# Side-chain changes in a nanobody against a DUF4160 protein

The surface covered by the nanobody was a set of strands and adjoining loops, with charged side chains flanking a hydrophobic patch. It belonged to a DUF4160 domain-containing protein from unclassified Acidobacteriota, and the sequence may represent a single domain.

Target: MPTFVRRGGFEIRIYTLDHPPPHVHVFKAGAILKVDLSTCLVTEIAGDISDRNVRRAERLVAAHAEGLRQEWETLHGQE

Starting nanobody: QVQLVESGGGLVQAGGSLRLSCAASGITDSILFMGWYRQAPGKERELVAGIMLSDGSTYYADSVKGRFTISRDNAKNTVYLQMNSLKPEDTAVYYCAAYEDGGGLKSYWGQGTQVTVSS

Predicted starting complex, target first:
């Protein structure tokens, strides 16, 4: 699973064997956040992470949203 | 269901070594990450070391870099933490964790193993 963005201890990854709706996984300090690409909001969390870092992850995804949505389509687009 | 069993904790003098093992059962292709966390009394649980199962990328807390090594044996579904040059500040309960996304993101935690480093 390739890392798409790495900044400030955050890594954004797109899982190639995944299903809609479009989302990314963000890794930070041992936690994984599932972030919906249409809203750029965290929907699920595994591990321990502060509310502050949840918001920072959401902002980072939002800043890269168009590129992430395009990469999702490249990896999971039909036809 | 993923189940994690830690072993290898104990009492050791500063400068010594321990090797922790985390045996996993119920592992599926949906497991994204396995790692070791520690929690000392009165402190928040923190990542010590982790490995992404998709590409083998490893992560270490700054406080353990150069001293601890995470590894895995795919044939046994086991993750190891080799802990060298132990310091009293490494004293904590060490937990193995695994994260799975099979359509919903789940975390699994072992019961923990105590590591005590005396000076």
């Amino acid at each position: 699973m390739p890392t798409f963005v790495r900044r400030g201890g955050f890594e954004i990854r797109i899982y190639t064997l995944d299903h809609p709706p479009p989302h990314v996984h963000v890794f930070k300090a041992g936690a994984i956040l599932k972030v919906d690409l249409s809203t750029c909001l965290v929907t699920e969390i595994a591990g321990d992470i502060s509310d502050r870092n949840v918001r920072r992850a959401e902002r980072l995804v939002a800043a890269h949203a168009e590129g992430l949505r395009q990469e999702w389509e490249t990896l999971h687009g039909q036809e | 269901q993923v189940q994690l069993v830690e072993s290898g904790g104990g009492l050791v003098q500063a400068g010594g070594s321990l090797r922790l093992s985390c045996a996993a059962s119920g592992i599926t292709d949906s497991i994204l990450f396995m790692g070791w966390y520690r929690q000392a009394p009165g402190k928040e649980r923190e990542l010590v070391a982790g490995i992404m199962l998709s590409d083998g990328s490893t992560y270490y807390a700054d406080s353990v870099k150069g001293r601890f090594t995470i590894s895995r044996d795919n044939a046994k579904n086991t993750v190891y933490l080799q802990m060298n040059s132990l310091k009293p500040e490494d004293t904590a309960v060490y937990y193995c964790a695994a994260y799975e996304d099979g359509g919903g993101l789940k975390s699994y935690w072992g019961q923990g193993t105590q590591v005590t480093v005396s000076s």

Nothing here was measured: the structures were computed, and every binding outcome was inferred from them. Residues are numbered sequentially along each chain, not by an antibody scheme. Each mutant was made from the baseline, the best design up to that point, and compared with it. Mutations are always in the binder, whose three variable loops are called CDR1, CDR2 and CDR3.

## 1. Leu105→Met

Leu105, in CDR3, packed against the target's Ile32, Glu44, Ile45 and Ala46, and its backbone hydrogen-bonded to Glu44. The Leu105→Met mutant was predicted to bind less strongly and was set aside. Methionine kept the hydrogen bond but lost Ile45, and the binder's Ser107 came off Ala46. Branched leucine may have filled this spot better.

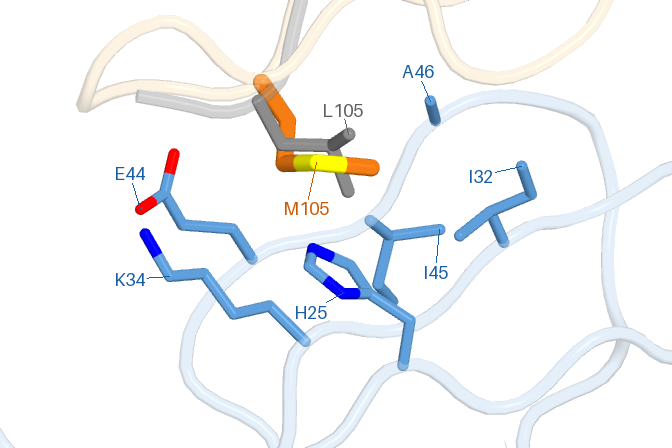
Leu105→Met near the target's Ile32, Glu44, Ile45 and Ala46, with the old side chain gray, the new one orange and target residues blue. Here and below, any dashes link polar atoms that lie close in one sampled model; the text goes by what most predictions agree on, which may be fewer bonds.

## 2. Tyr99→Phe

Tyr99, in CDR3, lay against the target's Gly30, Ile32, Ala46 and Gly47 and hydrogen-bonded to the Gly30 backbone. In the model, Tyr99→Phe seemed favorable to binding, and it entered the baseline. Phenylalanine gave up Gly30 but kept the other packing. A buried hydroxyl must shed its water, and this hydrogen bond may not have repaid that cost.

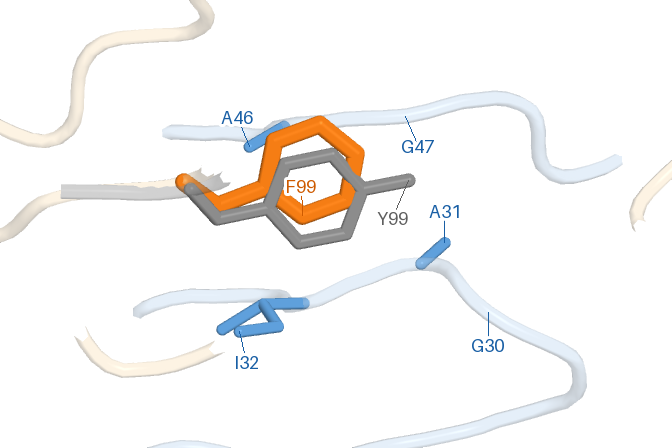
Tyr99→Phe beside the target's Gly30, Ile32, Ala46 and Gly47.

## 3. Tyr59→Val, Phe99→Ile, Asp101→Gln and Gly103→Glu

Tyr59, in CDR2, touched the target's Glu11, Arg13 and Phe27. In CDR3, Phe99 covered the patch around Ile32, Asp101 bonded to His25 and Lys34, and Gly103 grazed Lys34. Relative to the baseline, predicted binding deteriorated sharply, and the set was dropped. The mutant could not be placed reliably on the target. Losing aromatic rings and a salt bridge together could explain this, but no single mutation could be blamed.

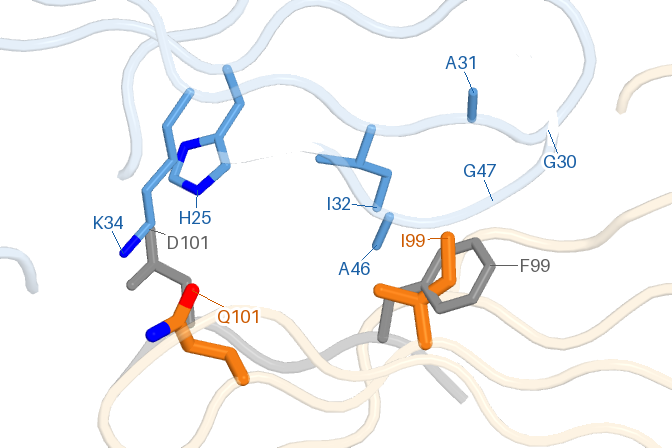
Phe99→Ile and Asp101→Gln near the target's His25, Ile32, Lys34 and Ala46.

## 4. Leu32→Phe, Asp55→Leu, Asp101→Trp and Gly104→Asn

Leu32, in CDR1, packed against the target's Tyr15, His25 and Ile32. Asp55, in CDR2, formed a salt bridge with Arg13, as Asp101 did with Lys34, while Gly104 in CDR3 brushed Lys34 and Glu44. The computed outcome was strongly negative for binding, so the baseline stood. No trustworthy arrangement emerged, perhaps because added bulk and lost charge pairing combined.

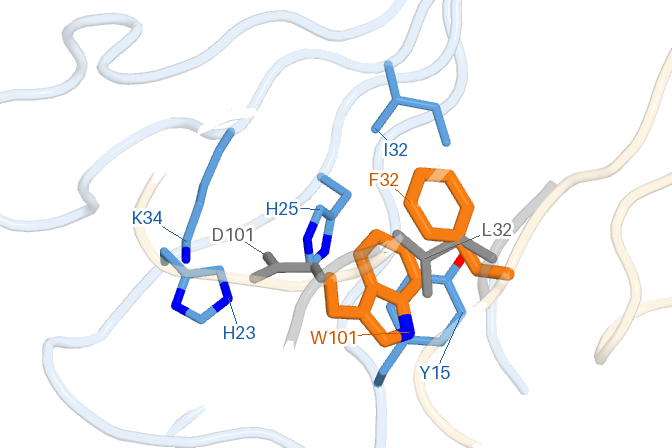
Asp101→Trp and Leu32→Phe, laid onto the earlier pose, near the target's Tyr15, His25, Ile32 and Lys34.

## 5. Ser57→Arg

Ser57, in CDR2, only skimmed the target's Arg13. The Ser57→Arg mutant was expected to bind more strongly and became the baseline. Arginine packed against the target's Glu11 and formed a salt bridge with it, which may have outweighed repulsion from the nearby Arg6 and Arg13.

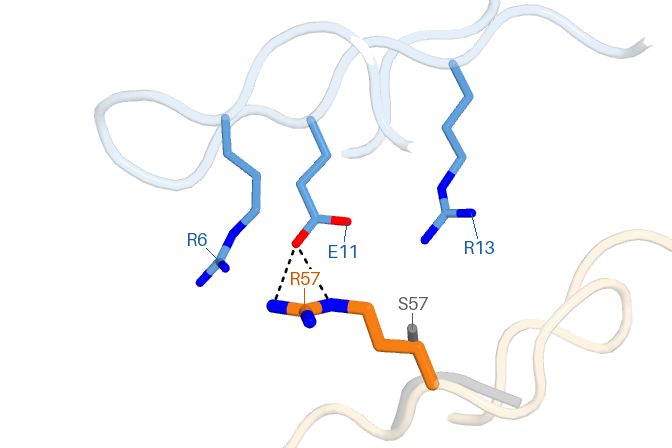
Ser57→Arg among the target's Arg6, Glu11 and Arg13.

## 6. Leu32→Ile, Ser54→Met, Phe99→Tyr and Gly104→Asn

Leu32 and Phe99 both packed around the target's Ile32. Ser54, in CDR2, lightly touched Met1, Arg13 and Tyr15, and Gly104 skirted Lys34 and Glu44. Together, the mutations appeared unfavorable to modelled binding and were not kept. The binder's new Ile32 lost the target's Tyr15 and His25, Met54 packed against Met1, Tyr99 regained the Gly30 hydrogen bond, and Asn104 only grazed Glu44. The thinner CDR1 packing and the returning hydroxyl were both plausible causes.

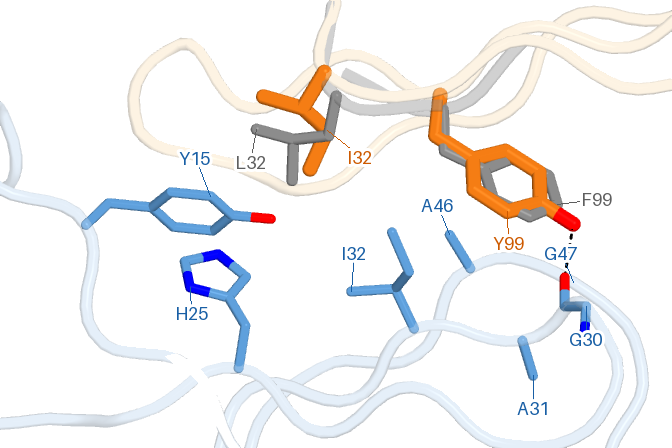
Phe99→Tyr and Leu32→Ile near the target's Tyr15, His25, Gly30 and Ile32.

## 7. Gly104→Thr

Gly104 sat at the fringe of the target's Lys34 and Glu44. With Gly104→Thr, predicted binding declined, and the baseline was retained. Threonine made only slight contact with Glu44, while the backbone of the binder's Gly103 gained a hydrogen bond to Lys34. These contacts did not explain the decline.

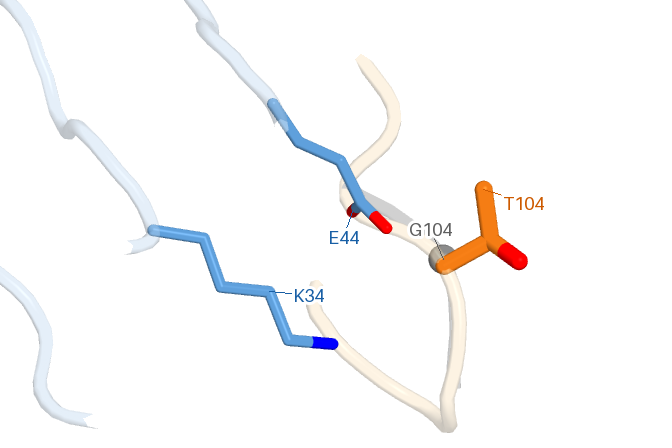
Gly104→Thr beside the target's Lys34 and Glu44.

## 8. Leu53→Trp

Leu53, in CDR2, had no lasting contact with the target. The computed effect of Leu53→Trp on binding was essentially flat, and leucine stayed. Tryptophan found no steady partner either, so its larger surface presumably had nothing to contribute.

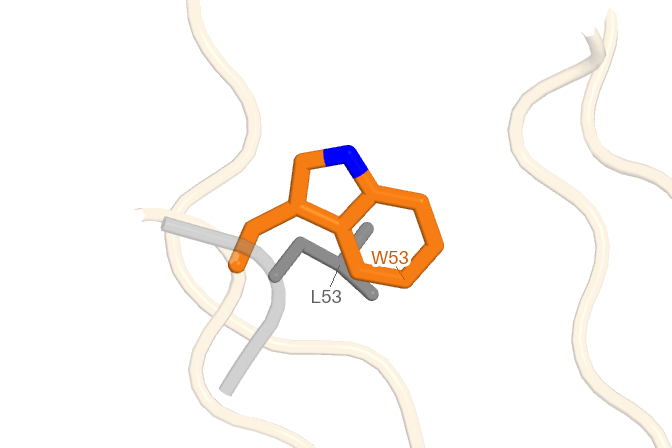
Leu53→Trp, with no target residue close enough to be drawn.

## 9. Tyr59→Lys

Tyr59 hydrogen-bonded to the target's Glu11 and Arg13 and packed against Glu11 and Phe27. The Tyr59→Lys mutant was predicted to bind far less strongly and was discarded. Lysine kept only a salt bridge with Glu11, and the binder's Arg57 stopped packing against that residue. A charge pair was apparently a poor substitute for a ring that offered both packing and hydrogen bonding.

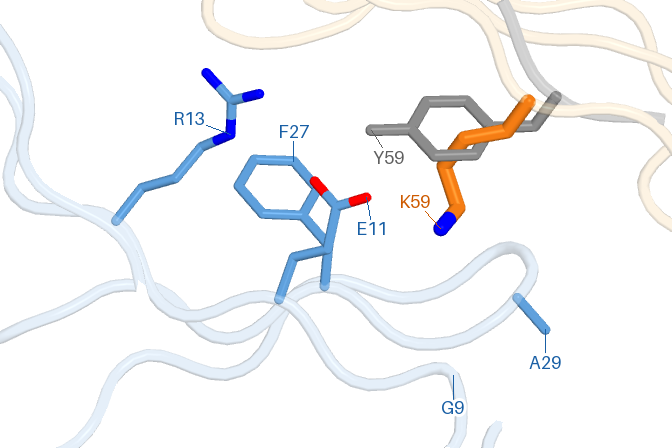
Tyr59→Lys near the target's Glu11, Arg13 and Phe27.

## 10. Asp29→Glu, Met34→Ile, Gly56→Ser and Gly104→Thr

Asp29 and Met34 in CDR1 and Gly56 in CDR2 made no consistent target contact, and Gly104 brushed the target's Lys34 and Glu44. The combination seemed favorable to predicted binding, and all four mutations joined the baseline. Glu29, Ile34 and Ser56 stayed off the target, Thr104 remained marginal, and the Gly103 backbone again bonded to Lys34.

That bond had also appeared with Gly104→Thr alone, which fared worse, so it could not by itself explain the gain. The other mutations may have shaped the loops indirectly, but none could be credited individually.

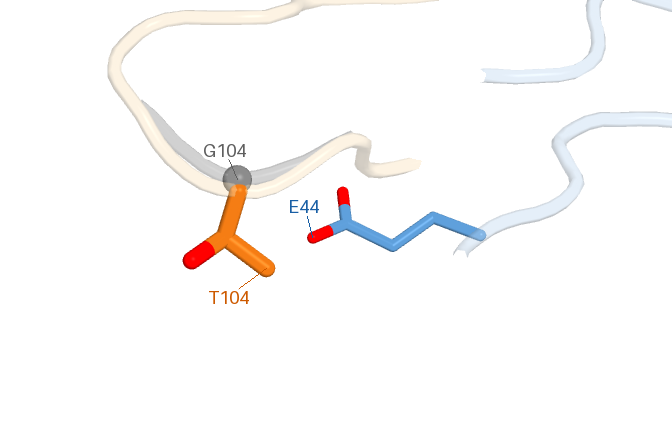
Gly104→Thr beside the target's Glu44.

## 11. Leu105→Tyr

Leu105 rested on the target's Ile32 and the stretch from Glu44 to Ala46. Relative to the baseline, modelled binding fell steeply with Leu105→Tyr, which was rejected. Tyrosine reached the target's His25, Leu33 and Lys34 and hydrogen-bonded to His25. However, it lost Ile45, as methionine had, and the binder's Asp101 stopped packing against Lys34. The ring probably intruded on the site that Asp101 used.

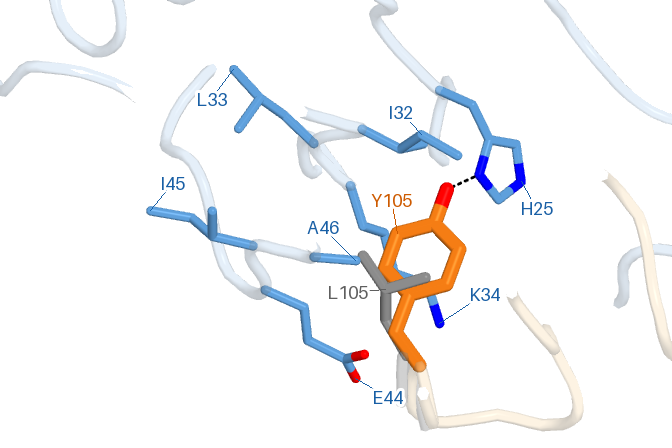
Leu105→Tyr among the target's His25, Ile32, Lys34, Glu44 and Ile45.

## 12. Gly103→Glu

Gly103 hydrogen-bonded through its backbone to the target's Lys34. The computed outcome of Gly103→Glu was strongly negative for binding, and glycine stayed. Glutamate kept the bond and packed against the target's His19, but contacts moved elsewhere: the binder's Leu32 traded Tyr15 and His25 for Phe27, and its Met52 lost Arg13. A side chain here may have altered how the whole nanobody sat.

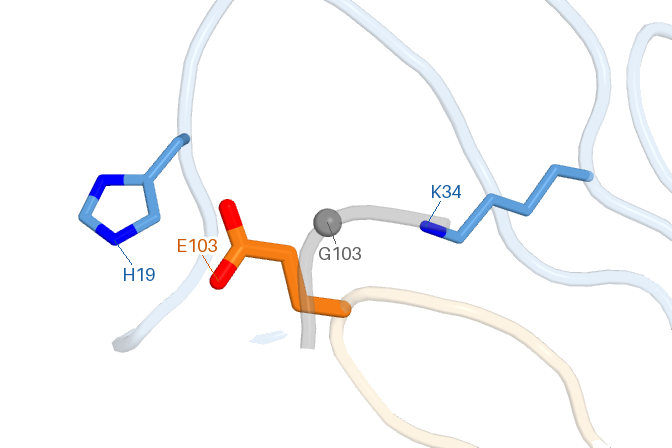
Gly103→Glu near the target's His19 and Lys34.

## 13. Arg57→Tyr

Arg57 formed a salt bridge with the target's Glu11, close to Arg6 and Arg13. The Arg57→Tyr mutant was expected to bind less strongly and was not adopted. Tyrosine merely grazed those residues, so it may have brought bulk to a charged surface without finding a useful partner.

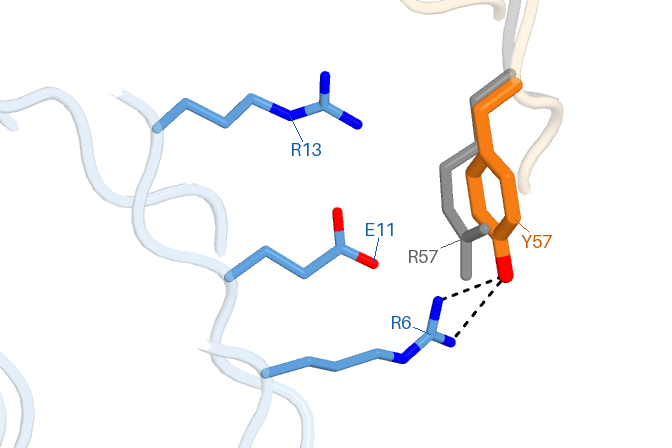
Arg57→Tyr among the target's Arg6, Glu11 and Arg13.

## 14. Arg57→Pro

The baseline still had Arg57 paired with the target's Glu11. In the model, Arg57→Pro seemed to matter little to binding, and arginine was kept. Proline only brushed the target's Arg13, and the binder's Tyr59 lost its hydrogen bond to that residue. The salt bridge thus appeared dispensable. Proline may have compensated by stiffening the loop, though the contacts could not show this.

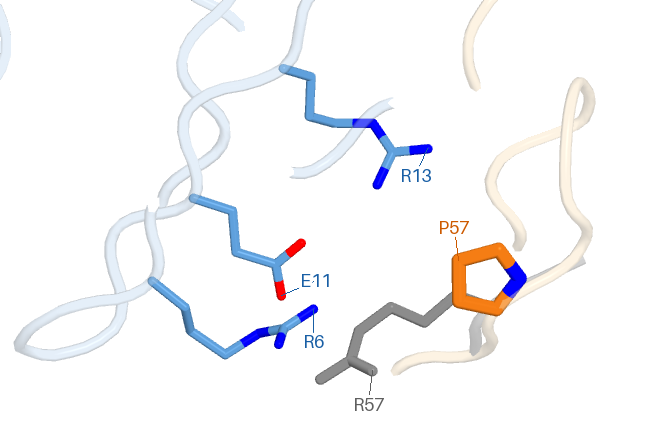
Arg57→Pro near the target's Arg6, Glu11 and Arg13.

## 15. Leu32→Tyr

The binder's Leu32 nestled against the target's Tyr15, His25 and Ile32. With Leu32→Tyr, predicted binding deteriorated badly, leaving the baseline unchanged. The model found no dependable placement for the mutant. A rigid ring was possibly too large for this space, in keeping with the earlier mutant that carried phenylalanine here among other changes.

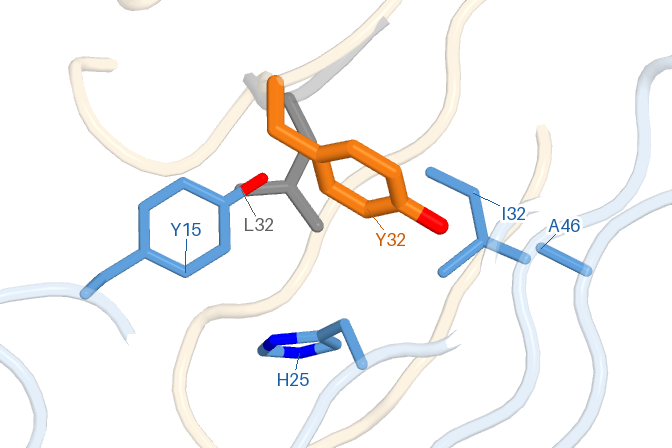
Leu32→Tyr, laid onto the earlier pose, near the target's Tyr15, His25 and Ile32.

## 16. Phe99→Tyr

Phe99 packed against the target's Ile32, Ala46 and Gly47. The computed outcome of Phe99→Tyr was heavily negative for binding, so phenylalanine remained. Tyrosine recovered its packing and hydrogen bond with the target's Gly30, yet the result agreed with mutant 2. The hydroxyl again seemed to cost more than it returned.

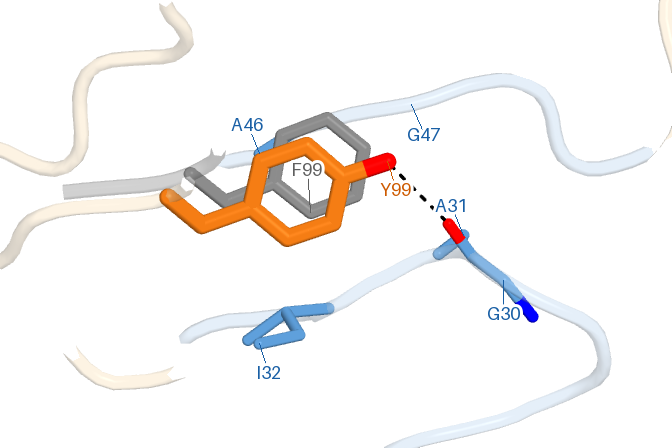
Phe99→Tyr beside the target's Gly30, Ile32, Ala46 and Gly47.

## 17. Ser107→Phe

Ser107, in CDR3, lay at the edge of the target's Ala46 and Gly47. The Ser107→Phe mutant was predicted to bind much less strongly and was dropped. The ring packed against the target's Ile32 and Ala46, but the nanobody shifted. Its Leu32 came off the target's His25 and Ile32, and its Phe33 came off Phe27. The ring probably wedged into an already occupied patch at the expense of CDR1.

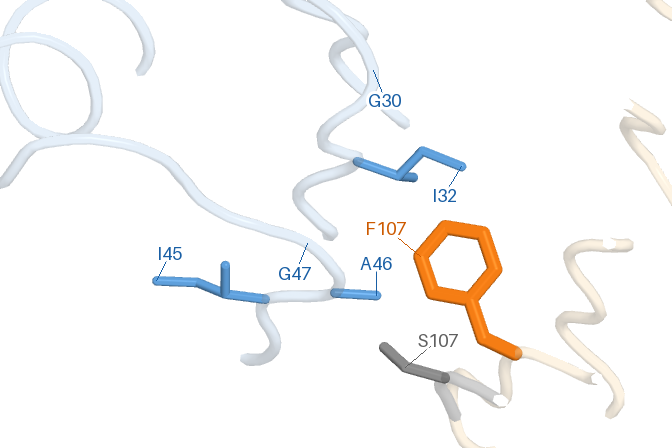
Ser107→Phe near the target's Ile32, Ala46 and Gly47.

## 18. Asp101→Glu

Asp101 packed against the target's His25 and Lys34, with a hydrogen bond to the first and a salt bridge to the second, despite the like charge of Glu44 nearby. Asp101→Glu appeared highly unfavorable to modelled binding and was not kept. The complex could no longer be modelled with confidence. Since the charge was preserved, the extra methylene presumably put the carboxylate out of position.

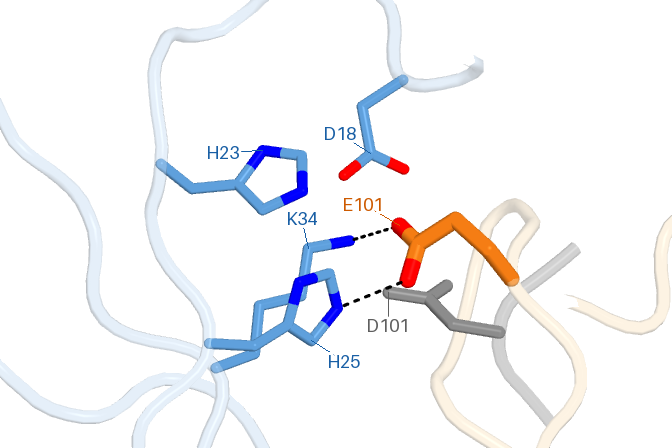
Asp101→Glu near the target's Asp18, His23, His25 and Lys34.

## 19. Asp101→Asn

Asp101 still linked the target's His25 and Lys34. Relative to the baseline, predicted binding dropped sharply with Asp101→Asn, and aspartate stayed. The nanobody took a different pose, with asparagine hydrogen-bonding to the backbone of the target's Thr43 and Ile45 and packing against Glu44. Asparagine kept the size without the charge and glutamate the charge without the size, suggesting that both were needed.

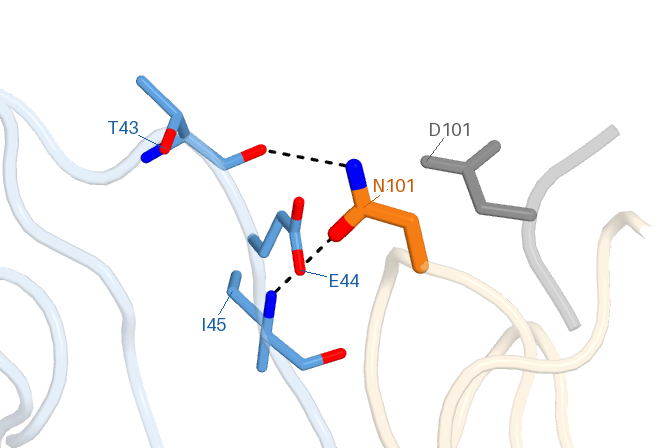
Asp101→Asn near the target's Thr43, Glu44 and Ile45, with the old binder laid onto the new pose.

## The final design and what the target favors

The best design overall was mutant 10, which carried Asp29→Glu, Met34→Ile, Gly56→Ser, Ser57→Arg, Tyr99→Phe and Gly104→Thr. Its interface was modelled confidently, and it was predicted to bind far better than the starting nanobody.

Final nanobody: QVQLVESGGGLVQAGGSLRLSCAASGITESILFIGWYRQAPGKERELVAGIMLSDSRTYYADSVKGRFTISRDNAKNTVYLQMNSLKPEDTAVYYCAAFEDGGTLKSYWGQGTQVTVSS

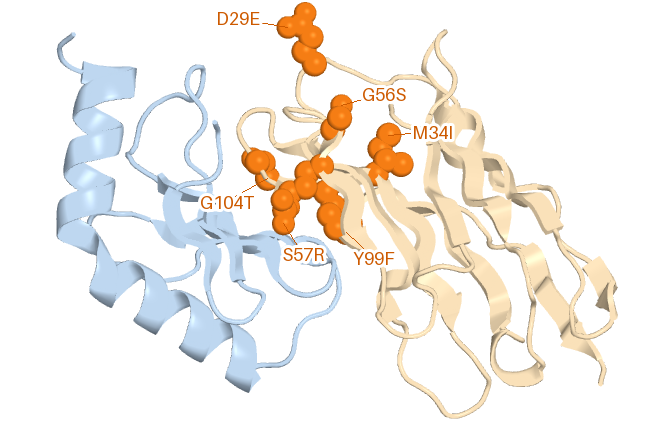
The whole final complex, with the target pale blue, the binder pale orange and side chains that differ from the start as orange spheres.

The predictions favored closely fitted hydrophobic side chains around the target's Ile32: leucine at binder positions 32 and 105, and phenylalanine at 99. They also favored a short acid at 101 for the target's His25 and Lys34, glycine at 103, and tyrosine at 59 for Glu11, Arg13 and Phe27. At 57, arginine and proline served about equally.

Other binder contacts persisted without being tested singly. Phe33 and Met52 packed against the target's Phe27, and Asp55 paired with Arg13. In the framework, Tyr37 and Leu47 met the target's loop at Gly30, and Arg45 paired with Asp48.

The predictions argued against aromatic rings at binder positions 32, 57, 105 and 107, a hydroxyl on the ring at 99, lysine at 59, glutamate at 103, and even conservative changes at 101. An added contact often failed to help, especially when it displaced existing ones.